The target is a DinB family protein from Edaphobacter.

Target sequence: MNPTLRRLEDEFSRSLRGLTAPQTQLHPHRNPARWNICQITQHLLLTYSSTTSAIEARMAKGTPTRSRATLSQLIAQLFVIRLGLLPSRREAPPAVTPSANPAHPHPDGDALISAFSTALATMEELLERAEGHFTSTPCLSHFALGPLNIAQWRRFHLVHGRHHIRQITAIRREYRL

Starting binder sequence: MKFFDRLFWRRRFRKRKRRFLRAMASAEDGDPDGGVVRELRSMPEEQQDALIEKLLSDFFPDA

In silico complex, binder last:
Amino acid sequence: MNPTLRRLEDEFSRSLRGLTAPQTQLHPHRNPARWNICQITQHLLLTYSSTTSAIEARMAKGTPTRSRATLSQLIAQLFVIRLGLLPSRREAPPAVTPSANPAHPHPDGDALISAFSTALATMEELLERAEGHFTSTPCLSHFALGPLNIAQWRRFHLVHGRHHIRQITAIRREYRL
Amino acid sequence: MKFFDRLFWRRRFRKRKRRFLRAMASAEDGDPDGGVVRELRSMPEEQQDALIEKLLSDFFPDA
């Protein structure tokens, strides 16, 4: 696996290690309207699935996106890709919004880590093939950042994943886990 | 808007704009595809400020 996504996998696994099934259902302290740890993980899985599907569709077309980044998108790329800063006021699109009622039985931390690692490996397999075809050419548009090349997509997923890992570790701190 | 409220808003925005431009310049340093700061600065100042204010809201919301 590419070093960027290996780092993401390691950081996520550490954030979930040792959690029981009930503990994955914990919400931020006194705010059950915000996602619990399981829902945060589901959001990440949906995000990787969405990228995998979009890369598959782009590969089937055989050509990179013709879209050009706007100045606003280029500036956003500097902050997200180069500085590792994610916009704090963006809501998740419906396609990557987790279910309000997670499935039963509830997964424990190890089950969530396993699902995460599988989804990440599936996405990386496709990103590697796409990088072989498109090289460093921006090939697939991100809805907020505009056209990105494959290396930038991996960097986006690391930055985006770290944002949500901070949410998970904040929940763990609040419950002293 | 009272005069003092407008003056404080202008001073605060100036500080945030400087921080924003410094962050952009730092992020662009060593980038072979650089020129994003130069392109932003080539716009009329009103357009620069409108774009910067929007992006500040996205990345550095007010406390």

All structures and binding effects described here are computed predictions, not measurements.

## Variant 1

The starting binder is the first parent sequence. In its third helix, D58 forms a backbone-to-backbone hydrogen bond with target S88 and a salt bridge with target R90. If it acquires the mutation D to E at position 58, which way does binding move?

Prediction: Upward, most likely, and this variant becomes the parent sequence. E58 keeps the bond to S88 but shows no salt bridge in this model. Glutamate carries the same charge on a longer side chain, yet the contacts do not explain the gain.

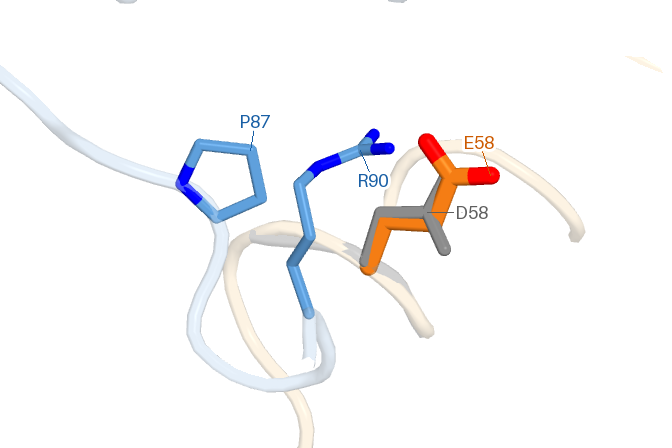
D to E at position 58, with the old side chain in gray, the new one in orange and target P87 and R90 in blue. The close-ups each come from a single predicted structure, whose polar contacts are dashed; some don't hold up in repeat predictions, and the text doesn't count them.

## Variant 2

Binder loop residue D31 rests against target R82 in a salt bridge, while L40, in the binder's second helix, touches target L71. What do D to I at position 31 and L to A at position 40 do to binding?

Prediction: They weaken it greatly, and both are dropped. I31 still meets R82 but cannot pair with its charge, and A40 hardly reaches L71. Binder M24 and F59 also lose target L78 and L85, respectively. These losses may outweigh new backbone hydrogen bonds elsewhere, though neither mutation can be singled out.

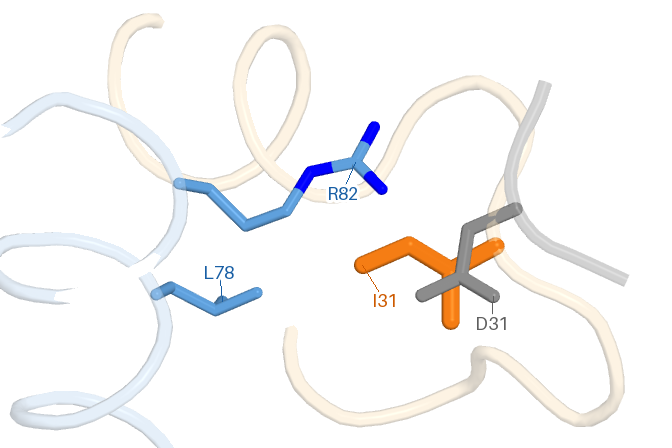
D to I at position 31, with target L78 and R82.

## Variant 3

M24, in the binder's first helix, lies against target I75, L78 and F79, and L51, in its third, meets target L71 and S72. True or false: M to V at position 24 with L to I at position 51 would boost affinity.

Prediction: False; expected affinity stays about level, and the parent sequence is kept. V24 retains only F79, and I51 just grazes target S72 and I75. New contacts from binder M43 to target L71 and binder P61 to target S88 may compensate.

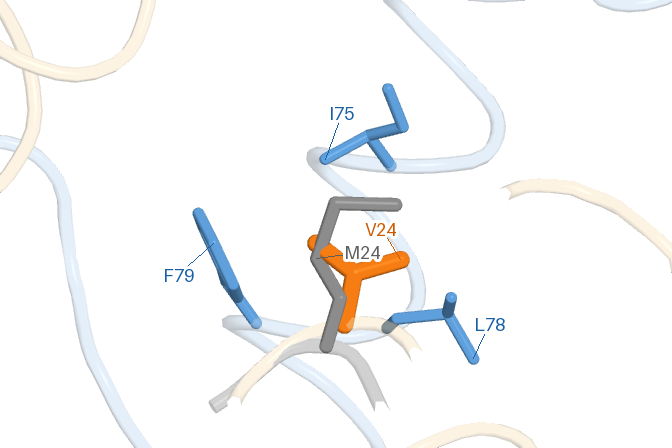
M to V at position 24, with target I75, L78 and F79.

## Variant 4

E39, in the binder's second helix, touches target L71, and binder E58 bonds to the backbone of target S88. If the parent sequence acquires E to Q at position 39 and E to D at position 58, where does binding go?

Prediction: Downward, most likely, so neither is kept. Both contacts persist, although binder D31 stops packing against target R82. Undoing the favorable mutation of variant 1 is a plausible cause, but this pair alone cannot separate the two effects.

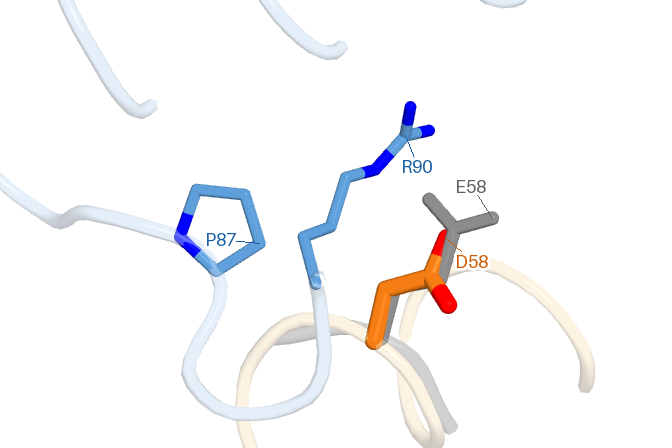
E to D at position 58, with target P87 and R90.

## Variant 5

Binder M24 spans target I75, L78 and F79. What does M to V at position 24 do to binding on its own?

Prediction: Nothing notable; computed binding holds about steady, and M24 stays. The shorter valine again touches only F79, while binder D31 and V36 lose their packing against target R82 and L74, respectively. Methionine's full reach therefore seems dispensable, even without the new contacts of variant 3.

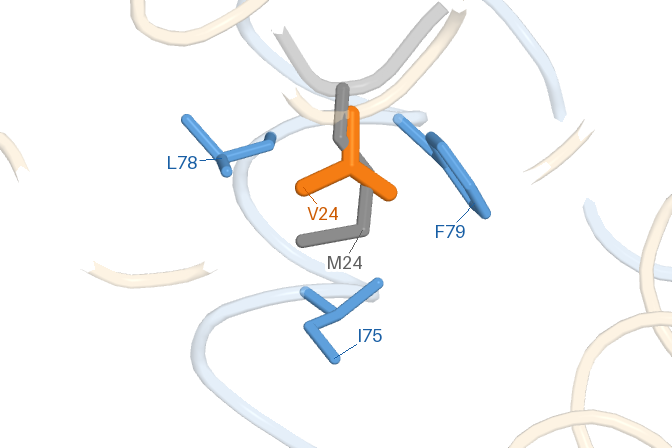
M to V at position 24, beside target I75, L78 and F79.

## Variant 6

In the binder's third helix, I52 has no lasting contact with the target, and L55 touches target I75. True or false: I to V at position 52 with L to H at position 55 would raise affinity.

Prediction: True, modelled affinity goes up, and both mutations enter the parent sequence. V52 stays out of the interface. H55 fits against target S72, I75 and A76 and hydrogen bonds to S72, including its backbone, while binder K54 also gains a bond to S72. A ring that can both pack and hydrogen bond probably suits this partly polar patch, although a contribution from V52 cannot be excluded.

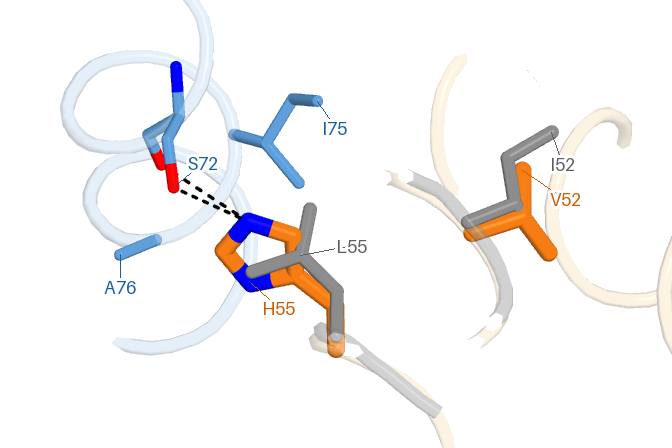
L to H at position 55 and I to V at position 52, with target S72, I75 and A76.

## Variant 7

F59, in the binder's third helix, sits among A76, F79 and V80 of the target helix and L85, L86 and P87 of the following loop. If the parent sequence takes F to V at position 59, which way does binding move?

Prediction: Most likely downward, so F59 stays. V59 reaches only F79 and L85. Valine is also hydrophobic, but it appears too small to fill the space between helix and loop as the aromatic ring does.

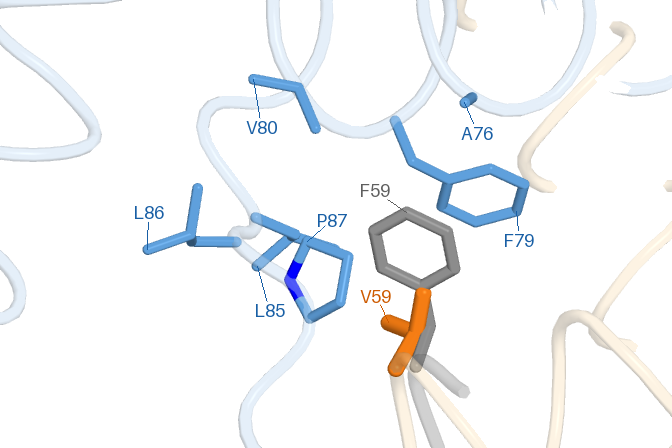
F to V at position 59, with target A76, F79, V80, L85, L86 and P87.

## Variant 8

Binder M24 covers target I75, L78 and F79, and V36, in the binder's second helix, meets target L74, I75 and L78. What do M to P at position 24 and V to I at position 36 do to binding?

Prediction: They weaken it sharply and are discarded. No reliable bound structure emerges, so contacts cannot explain the result. Proline lacks the backbone NH that a helix uses for hydrogen bonding and may distort the first helix, though crowding by I36 is also possible.

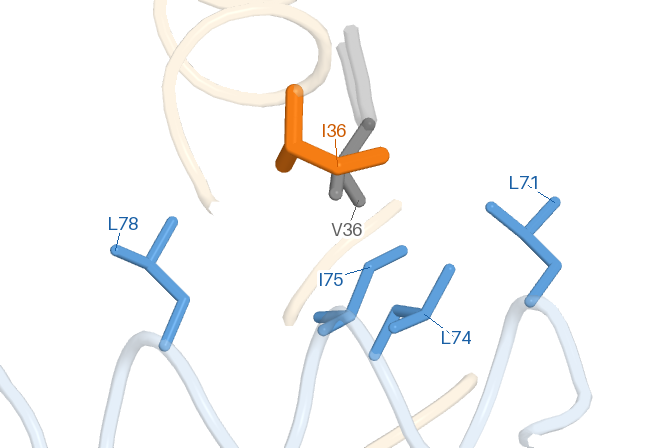
V to I at position 36, with target L71, L74, I75 and L78.

## Variant 9

Binder L40 leans on target L71. True or false: L to V at position 40 would improve affinity.

Prediction: False; computed affinity goes down, and L40 is retained. V40 still touches L71, and binder L51 gains target I75, but binder V36 loses I75 and binder H55 loses target A76. Valine is shorter and less suited to helices than leucine, so it may shift the surrounding packing.

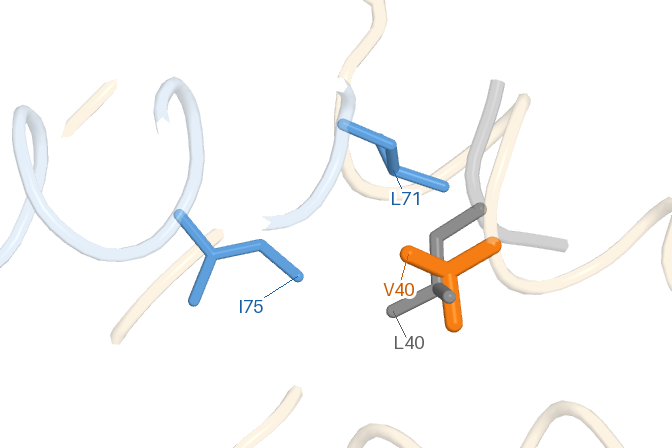
L to V at position 40, with target L71 and I75.

## Variant 10

Binder E39 touches target L71, and K54, in the binder's third helix, hydrogen bonds to target S72. Suppose the parent sequence acquires E to Y at position 39 and K to Q at position 54. Where does binding go?

Prediction: Probably far downward, and the pair is dropped. Y39 keeps the L71 contact, Q54 only brushes S72, and binder V36 loses target I75. The missing hydrogen bond, tyrosine's bulk or both could be responsible.

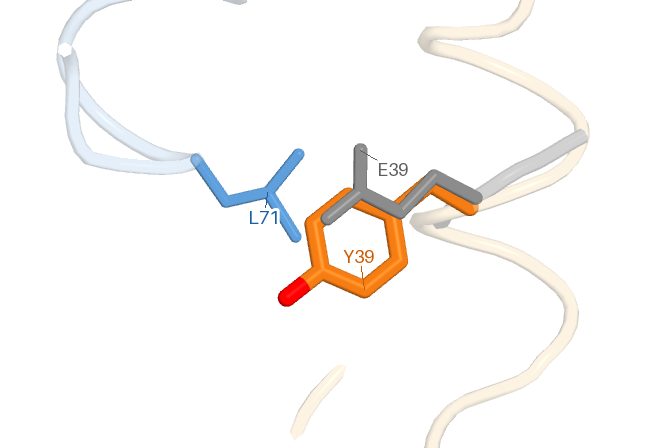
E to Y at position 39, with target L71.

## Variant 11

Binder E39 places an acidic side chain against target L71. What does E to Q at position 39 do to binding by itself?

Prediction: Very little; modelled binding holds steady, and E39 stays. Q39 makes the same contact, suggesting that the negative charge is unnecessary. This also points to position 58 as the likelier source of the decline in variant 4.

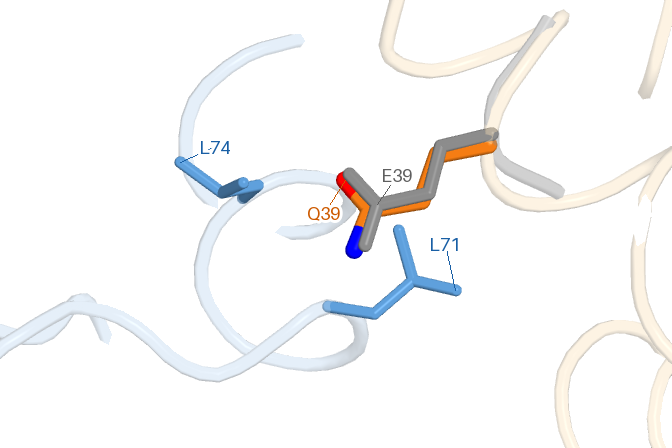
E to Q at position 39, with target L71 and L74.

## Variant 12

Binder E39 has an uncharged partner in target L71. True or false: reversing the charge with E to K at position 39 would boost affinity.

Prediction: False; expected affinity stays roughly level, and the parent sequence is unchanged. K39 still meets L71, and binder L40 adds a contact with target I75. Glutamate, glutamine and lysine all have a flexible hydrocarbon stem, which may be all that L71 needs here.

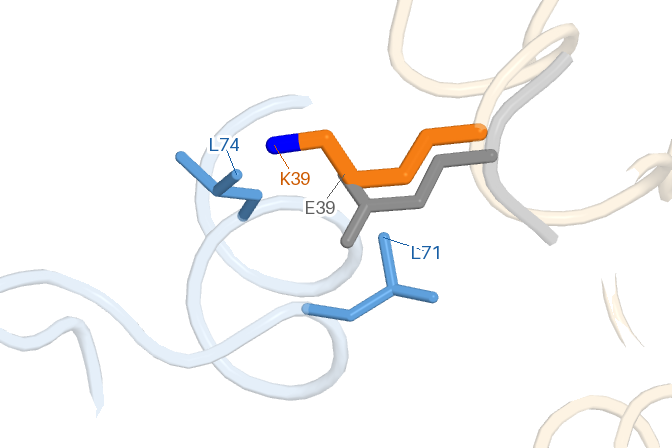
E to K at position 39, with target L71 and L74.

## Variant 13

Binder M24 contacts target I75, L78 and F79, while S57, in the binder's third helix, has no consistent target partner. If the parent sequence acquires M to F at position 24 and S to Y at position 57, which way does binding move?

Prediction: Steeply downward, most likely, and neither is carried forward. The binder's placement is too uncertain to read contacts from. A rigid ring may not fit where methionine and valine do, but Y57 could also be the cause.

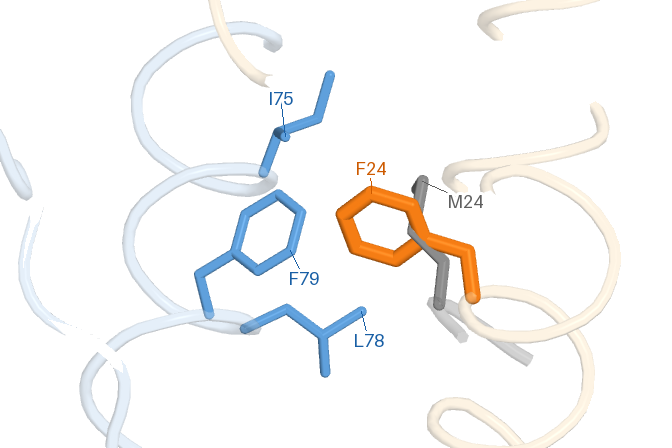
M to F at position 24, with target I75, L78 and F79.

## Variant 14

Binder D31 lies against target R82 and pairs with its charge. What does D to A at position 31 do to binding?

Prediction: Nothing notable; computed binding is about the same, and D31 stays. A31 scarcely touches R82, binder A27 loses its backbone hydrogen bond to R82, and binder V36 loses target I75. The salt bridge seems to add little, perhaps because water competes for both charges. Its loss alone is thus unlikely to explain variant 2.

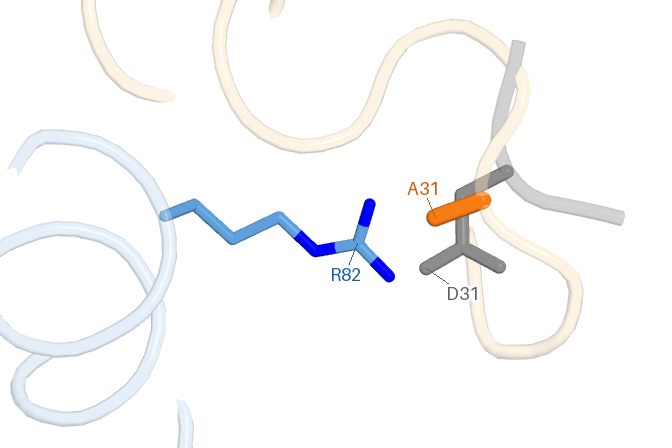
D to A at position 31, with target R82.

## Variant 15

Binder H55 hydrogen bonds to target S72 and nestles against target S72, I75 and A76. True or false: H to G at position 55 would increase affinity.

Prediction: False; modelled affinity falls sharply, so H55 remains. There is no dependable bound structure to inspect. Glycine removes the side chain and favors helices poorly, so it probably costs both the contacts and some stability of the third helix.

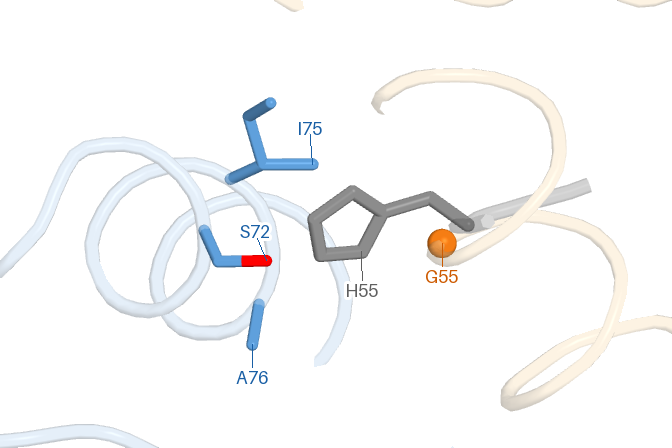
H to G at position 55, with target S72, I75 and A76.

## Variant 16

A23, in the binder's first helix, makes only glancing contact with target F79 and L83. If the parent sequence acquires A to L at position 23, which way does binding move?

Prediction: Upward, most likely, and the mutation joins the parent sequence. L23 now packs against both F79 and L83. The longer nonpolar side chain probably buries hydrophobic surface that alanine leaves uncovered, while remaining well suited to a helix.

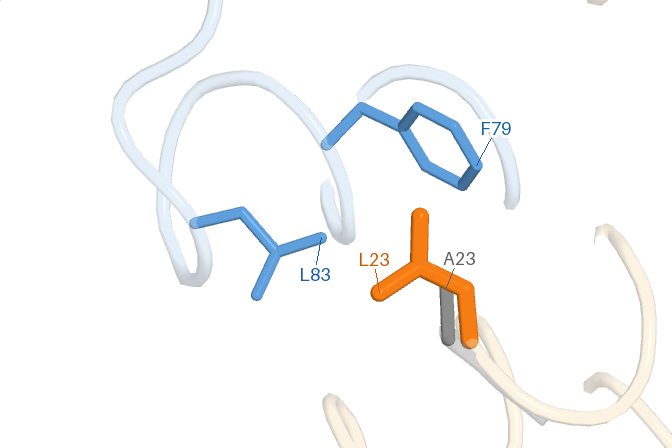
A to L at position 23, with target F79 and L83.

## What the predictions favor

The best design overall is: MKFFDRLFWRRRFRKRKRRFLRLMASAEDGDPDGGVVRELRSMPEEQQDALVEKHLSEFFPDA

It combines A to L at position 23, I to V at position 52, L to H at position 55 and D to E at position 58. It is predicted to bind far better than the starting binder, with a confidently modelled interface.

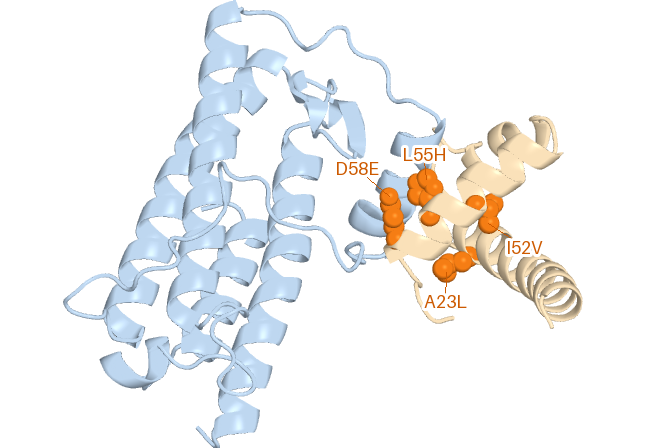
The whole final complex, with the target in pale blue, the binder in pale orange and side chains that differ from the start as orange spheres.

The predictions favor a binder that covers the target's largely hydrophobic stretch from L71 to P87. On the binder, this means a large ring like F59 between the target's helix and loop, leucine at 23 against target F79 and L83, and leucine at 40 against target L71 and I75. Binder F20, M24, A27 and V36 extend this nonpolar surface. Histidine at 55 combines packing with hydrogen bonding to target S72. Glutamate is favored over aspartate at 58, and in the final model it forms a salt bridge with target R90.

Other binder positions appear tolerant: 24 accepts valine, 31 accepts alanine, and 39 accepts glutamine or lysine. The predictions disfavor shrinking 40 or 59 to valine, or 55 to glycine. They also suggest caution with proline or phenylalanine at 24 and tyrosine at 39, although each of these appears only alongside a second mutation.